Side-chain replacements in a minibinder against a DUF6504 protein

The target was a DUF6504 domain-containing protein from Bacillota.

Target sequence: MTHEDRKDRVTGSGIQGKPLQSRFIGSPVKVEYSQEPGYKRPLTLSWDGQEAAVSEVISRWDDWGFGATPPKRRHWWQRRHRTYYRVKTADGRTFELYYDRSRREWFLTREILGS

Starting binder sequence: QSMMEIIELLFRLLYAIEDFLPSEYVEEIKEIIEEAYEVLEDYDERRARRAYRRFRRFYRRFRRGYRDGDRFVRHADRLMRRLLRQFRRFLRSQ

Structure prediction before any mutation:
Amino acid sequence: MTHEDRKDRVTGSGIQGKPLQSRFIGSPVKVEYSQEPGYKRPLTLSWDGQEAAVSEVISRWDDWGFGATPPKRRHWWQRRHRTYYRVKTADGRTFELYYDRSRREWFLTREILGS
Amino acid sequence: QSMMEIIELLFRLLYAIEDFLPSEYVEEIKEIIEEAYEVLEDYDERRARRAYRRFRRFYRRFRRGYRDGDRFVRHADRLMRRLLRQFRRFLRSQ
Repeated sequence: MTHEDRKDRVTGSGIQGKPLQSRFIGSPVKVEYSQEPGYKRPLTLSWDGQEAAVSEVISRWDDWGFGATPPKRRHWWQRRHRTYYRVKTADGRTFELYYDRSRREWFLTREILGS
Repeated sequence: QSMMEIIELLFRLLYAIEDFLPSEYVEEIKEIIEEAYEVLEDYDERRARRAYRRFRRFYRRFRRGYRDGDRFVRHADRLMRRLLRQFRRFLRSQ
């Protein structure tokens, strides 16, 4: 994947010299959000009987899903477009999730485990 | 400056306006994105200038219709002005 946005250059990756540990979740998530100009700011995450308040949006980046082949003229806007978020919750956990623009759905990808 | 960068900004604009502008604005941006993809696939100066003129007309319509200073309108306006600059830079670089 090519990182066109500046998320990796700006937000950093993790503790220096160590790979980030993470726990895969891979489930739909219900997100209460505030609509901001140009993006949705997540406020509350609910999944699998759990609920967590977002205390901070650590980083945000877009993946427009552009391929190498020319797009079909009709319905090109249905290509997968995701806005990814790394958030910290009030209970101290860190999650990665995304909003899928074409499906209008949120997905919780993983918990980021820090040292 | 590349046409892909212009397309990325057009997508950001699309998402910035879809929740507060009438659907005719959203549909027009979709059509402009289609024209931009045609330029990306097979560059032709007439095609590229047509896409630019279509976007410029869209911006003039937006300006006539939306003058207040709410933060959604201001954000969309900033994106549109950036798009105009980047379109012009793209055309000059060809």

All structures and binding outcomes described here were computed, and none came from measurement.

The first design carried p.Glu38Asp in the binder's second helix, and its predicted affinity was essentially unchanged. Glu38 had only grazed target Arg73, whereas the shorter aspartate formed a salt bridge with it. The new charge pair brought no evident benefit, and the starting sequence remained the working design.

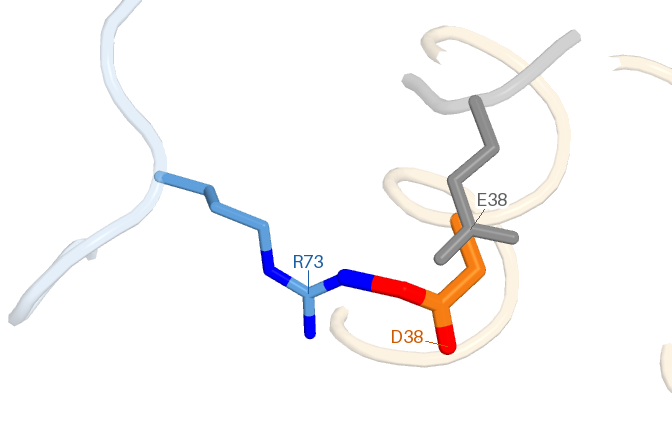
The p.Glu38Asp replacement, with the old side chain in gray, the new one in orange and target Arg73 in blue. Only one of the repeated predictions is pictured each time, with dashes for its possible hydrogen bonds; a bond that most other predictions lack is treated as absent in the text.

In the first helix, p.Glu8Phe was computed to be neutral. Glutamate had lain against target Trp64 and Phe66, while phenylalanine kept only Trp64. Binder Tyr15 gained contact with that tryptophan, but binder Arg12 lost it and Ile7 left target Phe66, so gains and losses may have cancelled.

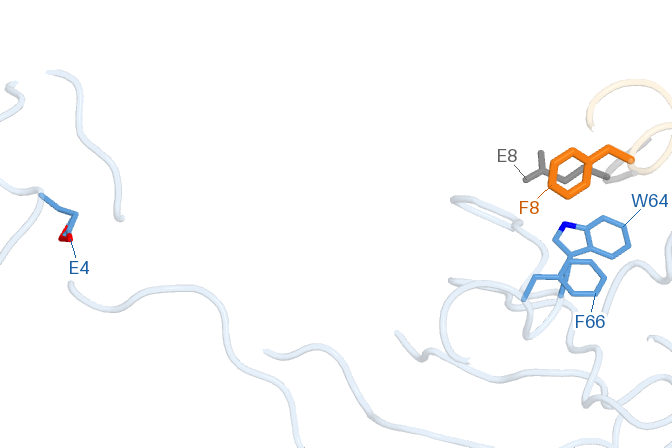
The p.Glu8Phe replacement with target Glu4, Trp64 and Phe66.

Predicted affinity was lower with p.Phe72Gln, in the fourth helix. The phenylalanine ring had rested across target Gln35, Glu36 and Pro37, and with glutamine the binder could not be placed reliably. A flexible, polar amide was probably a poor substitute for a flat ring on this stretch.

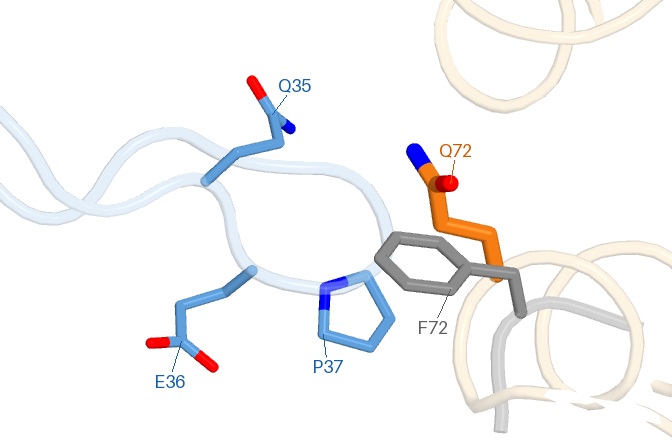
The p.Phe72Gln replacement with target Gln35, Glu36 and Pro37.

The first-helix replacement p.Arg12Gln was expected neither to help nor to hurt. Glutamine leaned on target Trp64 as arginine had, although binder Glu8 lost touch with target Phe66. The positive charge at this position appeared dispensable.

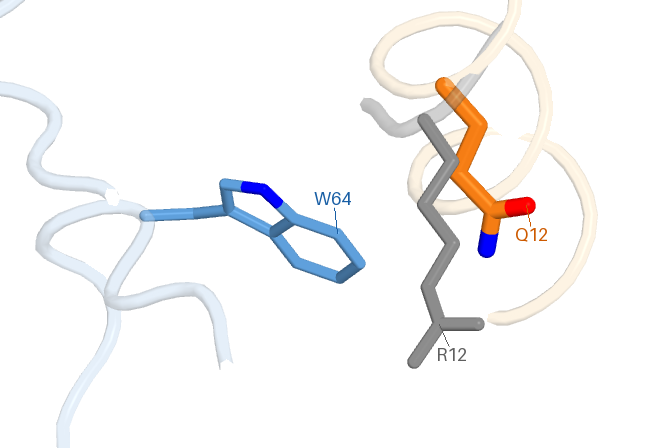
The p.Arg12Gln replacement beside target Trp64.

A design combining p.Ala16Tyr, p.Ile33Met and p.Arg71Thr was computed to be unfavorable. In the working design, Ala16 lay just within reach of target Gly38, Ile33 met target Trp76, and Arg71 formed a salt bridge with target Glu36 while resting on Pro37. The variant had no dependable binding mode. Loss of the bridge or crowding by the tyrosine could have contributed, but the replacements were not separated.

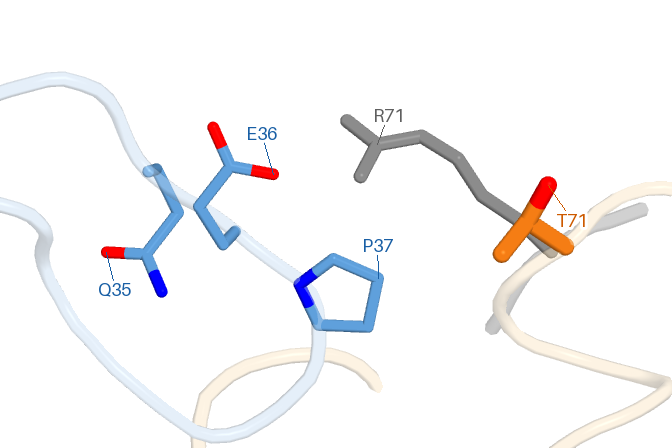
The p.Arg71Thr replacement with target Gln35, Glu36 and Pro37.

Pairing p.Glu8Phe with p.Arg12Ile left predicted affinity about where it had been. Phe8 covered target Trp64 and Phe66, as glutamate had, while Ile12 scarcely reached the Trp64 ring that arginine had touched. Binder Tyr15 picked up target Trp64, and binder Ile7 lost target Phe66. Extra hydrophobicity at these first-helix positions seemed to offer no net gain, even beside aromatic target residues.

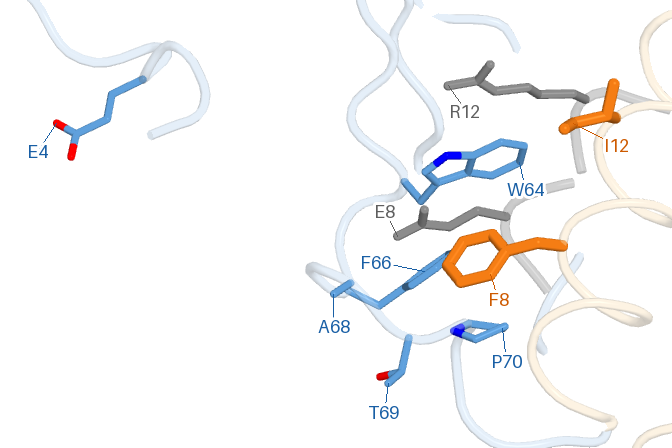
The p.Glu8Phe and p.Arg12Ile replacements with target residues including Trp64, Phe66 and Pro70.

The replacement p.Arg12Pro was expected to hurt severely. Arginine had contacted target Trp64, but no trustworthy complex emerged with proline. Since glutamine and isoleucine had been tolerated here, the likely cause lay in the backbone: proline lacks an amide hydrogen and could have distorted the first helix.

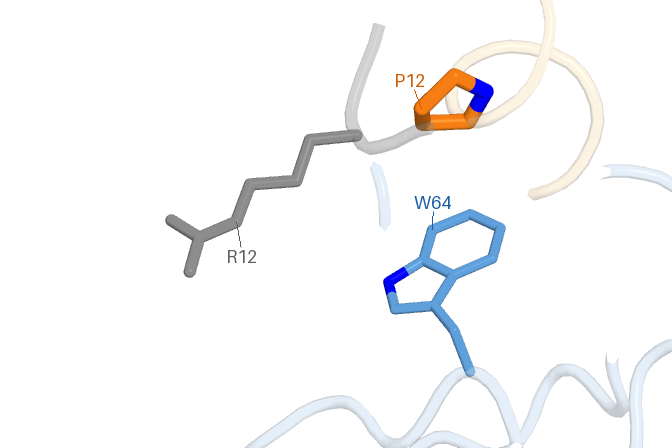
The p.Arg12Pro replacement beside target Trp64.

With p.Phe11Leu, also in the first helix, predicted affinity was much higher. Phenylalanine had sat among target Trp64, Phe66 and Trp76; leucine kept the tryptophans and met His81 in place of Phe66. Binder Tyr15 gained contact with target Trp64, while binder Glu18 gave up its salt bridge to target Arg101. The smaller, branched side chain probably fitted better between the target's rings while remaining hydrophobic. This variant became the working design.

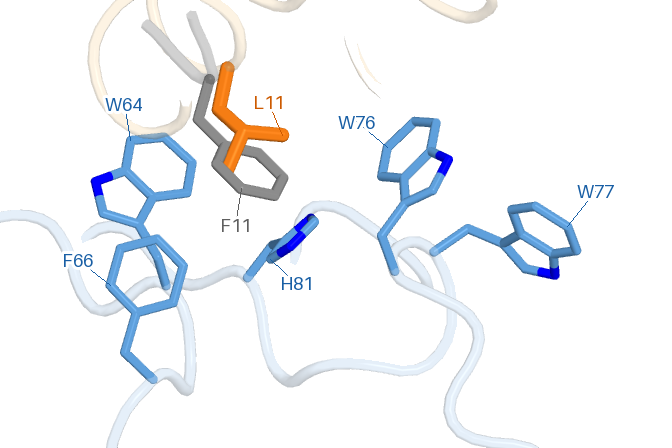
The p.Phe11Leu replacement among target Trp64, Phe66, Trp76, Trp77 and His81.

On that background, p.Leu14Met together with p.Ile33Phe was computed to be unfavorable. Both original residues had touched target Trp76. Met14 made no persistent contact, whereas Phe33 reached target Trp77 as well as Trp76. Binder Met4 and Tyr37 gained contacts at target Pro70 and Pro71, respectively, but binder Lys30 and Glu34 lost their hold on target Trp76, and binder Glu8 left target Phe66. The pair may have disturbed the fit around Trp76.

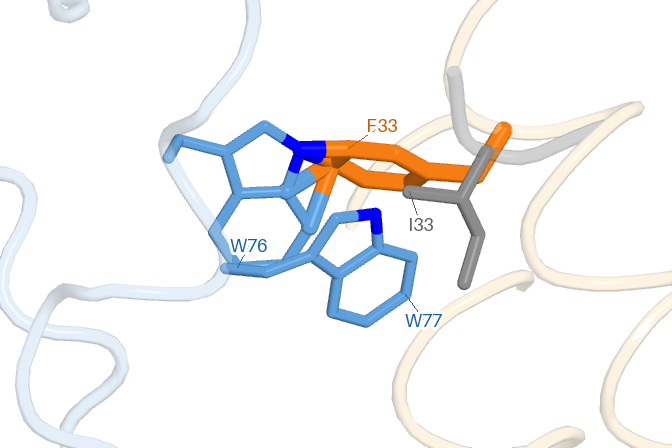
The p.Ile33Phe replacement with target Trp76 and Trp77.

When p.Arg12Gln was made in the Leu11 background, predicted affinity hardly moved. Here Arg12 had formed a salt bridge with target Asp62 besides touching Trp64. Glutamine retained only the tryptophan contact, and binder Glu41 came up against target Lys72. The bridge seemed to contribute little, and the replacement was not carried forward.

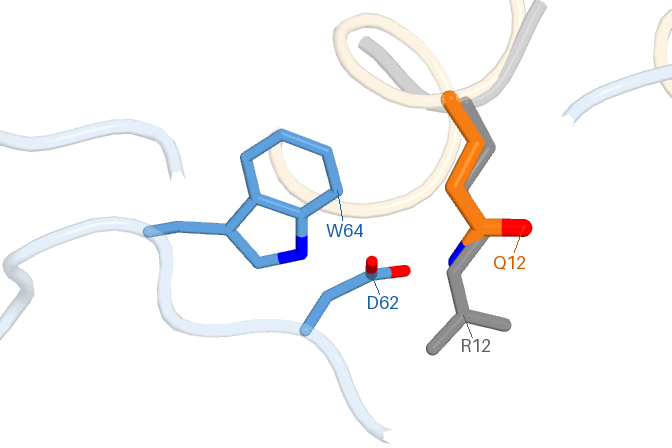
The p.Arg12Gln replacement with target Asp62 and Trp64.

The combination of p.Glu8Phe and p.Glu18Asp was expected to hurt greatly. Phe8 preserved the contacts with target Trp64 and Phe66, and Asp18 preserved the salt bridge to target Arg104. Elsewhere, binder Leu11 lost target His81 and binder Arg12 left target Trp64, while binder Asp19 and Tyr37 gained target Gln35 and Phe66, respectively. These changes did not readily explain so large a penalty. The earlier neutrality of p.Glu8Phe cast suspicion on the shorter aspartate, although that comparison came from a different background.

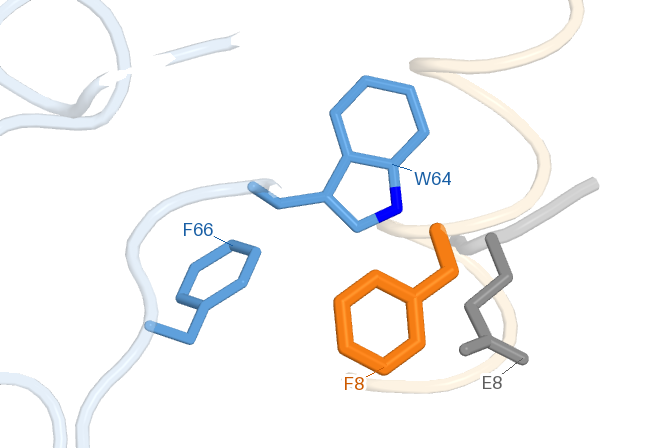
The p.Glu8Phe replacement with target Trp64 and Phe66.

Predicted affinity was much lower for the design carrying p.Glu8Asp, p.Tyr15Met and p.Lys30Leu. Asp8 let go of target Trp64 and Phe66. Met15 still touched target Trp64 and His81, but lacked tyrosine's hydrogen bond to His81 and its contact with Arg101. Leu30 kept target Trp76 and added Trp77. The binder shifted, gaining contacts through Glu18 and Tyr37 but losing others through Met4, Leu11 and Arg12. Removal of the tyrosine was a plausible cause, though it was not isolated.

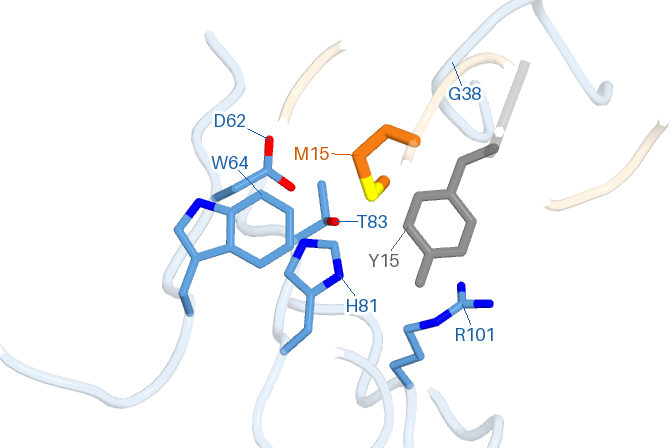
The p.Tyr15Met replacement with target residues including Trp64, His81 and Arg101.

Together, p.Leu14Gly, p.Lys30Ala and p.Glu34Lys were computed to be strongly unfavorable. Each original residue had engaged target Trp76, Leu14 and Lys30 through packing and Glu34 through a hydrogen bond, and the variant's position on the target was uncertain. Stripping the surroundings of the indole ring probably mattered, and glycine may also have weakened the first helix.

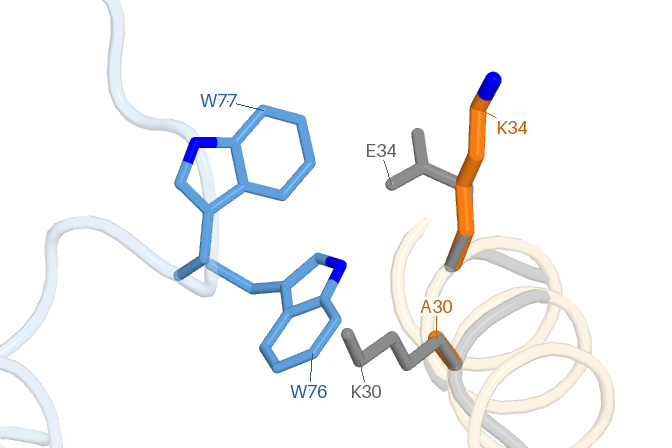
The p.Glu34Lys and p.Lys30Ala replacements, overlaid on the working design's pose, with target Trp76 and Trp77.

In the second helix, p.Tyr37Asn lowered predicted affinity sharply. Tyrosine had lain against target Trp76, whereas asparagine merely brushed Arg74. The binder moved, breaking the contact of its Leu11 with target His81 and the hydrogen bond of its Glu34 to target Trp76. A small polar side chain apparently could not stand in for the ring's reach and surface.

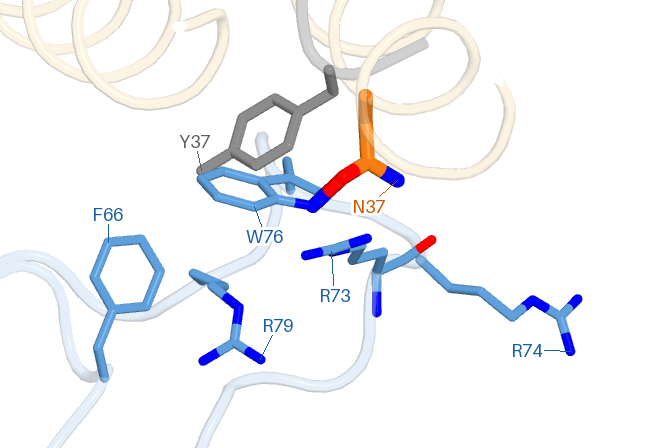
The p.Tyr37Asn replacement with target residues including Arg74 and Trp76.

One helical turn away, p.Glu34Val was expected to hurt substantially. Valine could not reproduce glutamate's hydrogen bond to target Trp76 and settled against Trp77 instead. As the binder shifted, its Tyr15 lost both contact with target Trp64 and the hydrogen bond to His81, and its Glu8 left target Phe66. Glutamate may have helped to position the binder, and β-branched valine is also less suited to a helix.

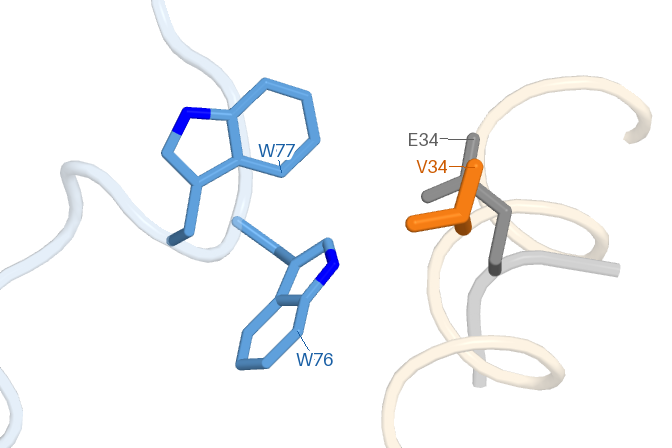
The p.Glu34Val replacement with target Trp76 and Trp77.

A design with p.Tyr15Lys, p.Ile33Val and p.Glu34Thr had far lower predicted affinity. Lys15 retained target Trp64 and Arg101, formed a salt bridge with Asp62 and hydrogen-bonded to the Gly38 backbone, but it lost His81 and brought its positive charge near target Arg60. Val33 still touched target Trp76, and Thr34 kept the hydrogen bond to it while adding contact with Arg73. The binder was displaced, with Glu8 leaving target Trp64 and Phe66 and Leu11 leaving target His81. The new polar interactions evidently did not compensate, although no single replacement could be blamed.

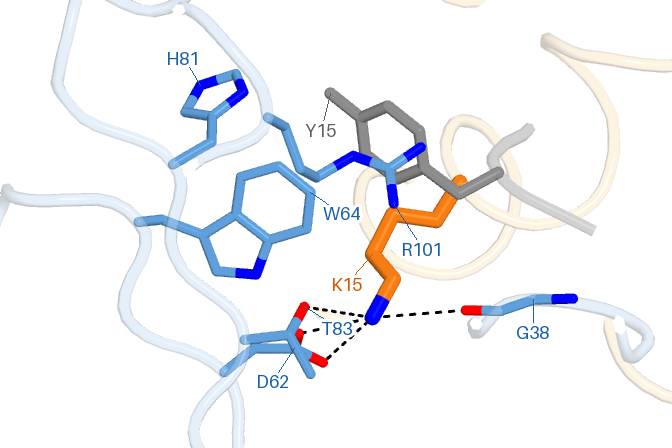
The p.Tyr15Lys replacement with target residues including Gly38, Asp62, Trp64, His81 and Arg101.

The pair p.Gln1Asn and p.His75Tyr was computed to be favorable. Neither glutamine nor asparagine at the binder's N-terminus made lasting contact with the target. In the fourth helix, His75 had rested on target Pro37, and the larger tyrosine extended over Gly38 as well. Broader coverage of this loop was the likelier explanation, though the replacements were not tested apart. Both were carried into the working design.

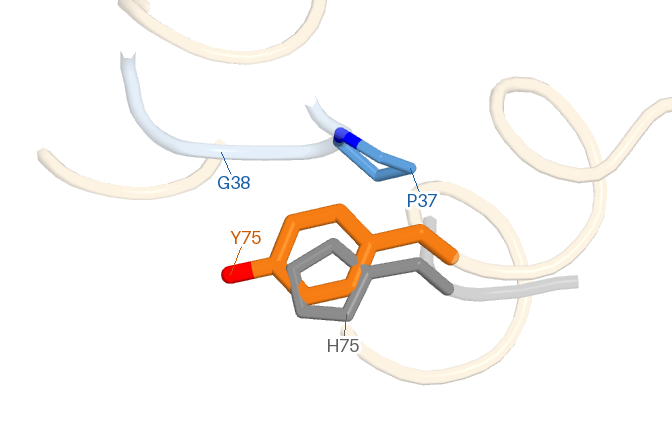
The p.His75Tyr replacement with target Pro37 and Gly38.

Predicted affinity fell steeply with p.Tyr15Leu. Leucine maintained contact with target Trp64 and Arg101, but neither touched nor hydrogen-bonded to His81. Binder Leu11 also lost target His81, binder Glu8 lost target Trp64, and the bridge from binder Arg12 to target Asp62 broke. Consistent with the methionine and lysine designs, this lone replacement suggested that the site needed tyrosine's ring, its hydroxyl or both.

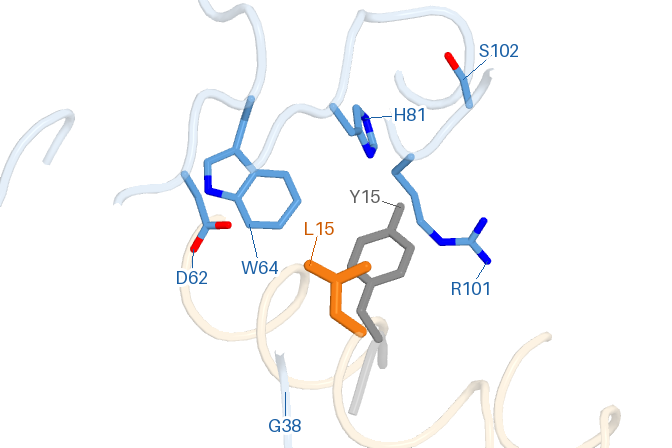
The p.Tyr15Leu replacement with target residues including Asp62, Trp64, His81 and Arg101.

The combination of p.Glu8Asp, p.Phe58Tyr and p.Phe72His was expected to help. Asp8 gave up target Phe66 but stayed against Trp64 and gained a hydrogen bond to it. Position 58, in the binder's third helix, had no stable target contact before or after. His72 covered target Gln35, Glu36 and Pro37 as phenylalanine had, suggesting that a polar ring could serve where glutamine had not. Binder Leu11 lost target His81, so that contact was apparently not essential. The new hydrogen bond may have contributed, but Asp8 had also appeared in an unfavorable design, and the credit could not be assigned. All three replacements were retained.

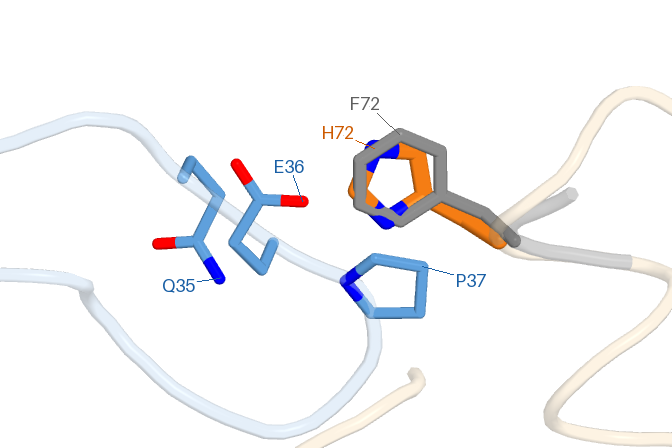
The p.Phe72His replacement with target Gln35, Glu36 and Pro37.

This design was the best overall, with a confidently modelled interface and much higher predicted affinity than the starting binder. It carried p.Gln1Asn, p.Glu8Asp, p.Phe11Leu, p.Phe58Tyr, p.Phe72His and p.His75Tyr.

Final binder sequence: NSMMEIIDLLLRLLYAIEDFLPSEYVEEIKEIIEEAYEVLEDYDERRARRAYRRFRRYYRRFRRGYRDGDRHVRYADRLMRRLLRQFRRFLRSQ

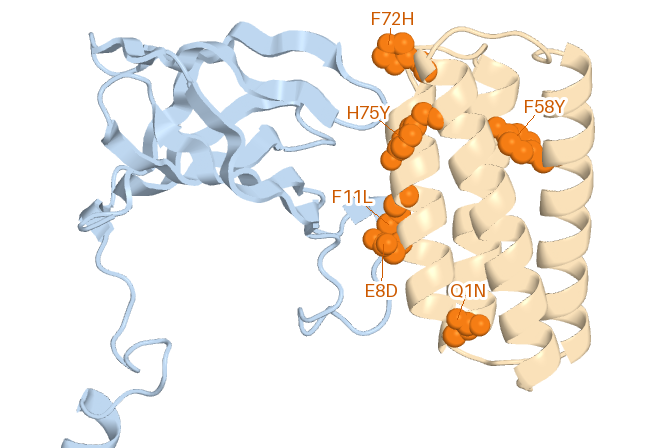
The whole final complex, with the target in pale blue, the binder in pale orange and side chains that differ from the start as orange spheres.

Taken together, the predictions favored a binder fitted closely around target Trp64, Trp76 and His81. On the binder's first helix, they preferred leucine to phenylalanine at position 11, the only gain traced to a single replacement, and tyrosine at position 15, where it could both pack and hydrogen-bond. Binder Met4 and Ile7 supplied nonpolar cover for target Phe66, and Glu18 paired with target Arg104. Around target Trp76, the predictions favored keeping binder Leu14, Lys30, Ile33 and the aromatic Tyr37. They also favored Glu34, although its hydrogen bond was absent from the final model. Along target Gln35 to Gly38, they favored rings at binder positions 72 and 75, beside an Arg71 that bridged to target Glu36.

Binder positions 8, 12 and 38 were more permissive, though added hydrophobicity at the first two or a salt bridge at the third brought no predicted gain. The predictions argued against proline within the first helix, against removing the rings at positions 15, 37 and 72, and against trading the fit around target Trp76 for new contacts with its neighbor Trp77.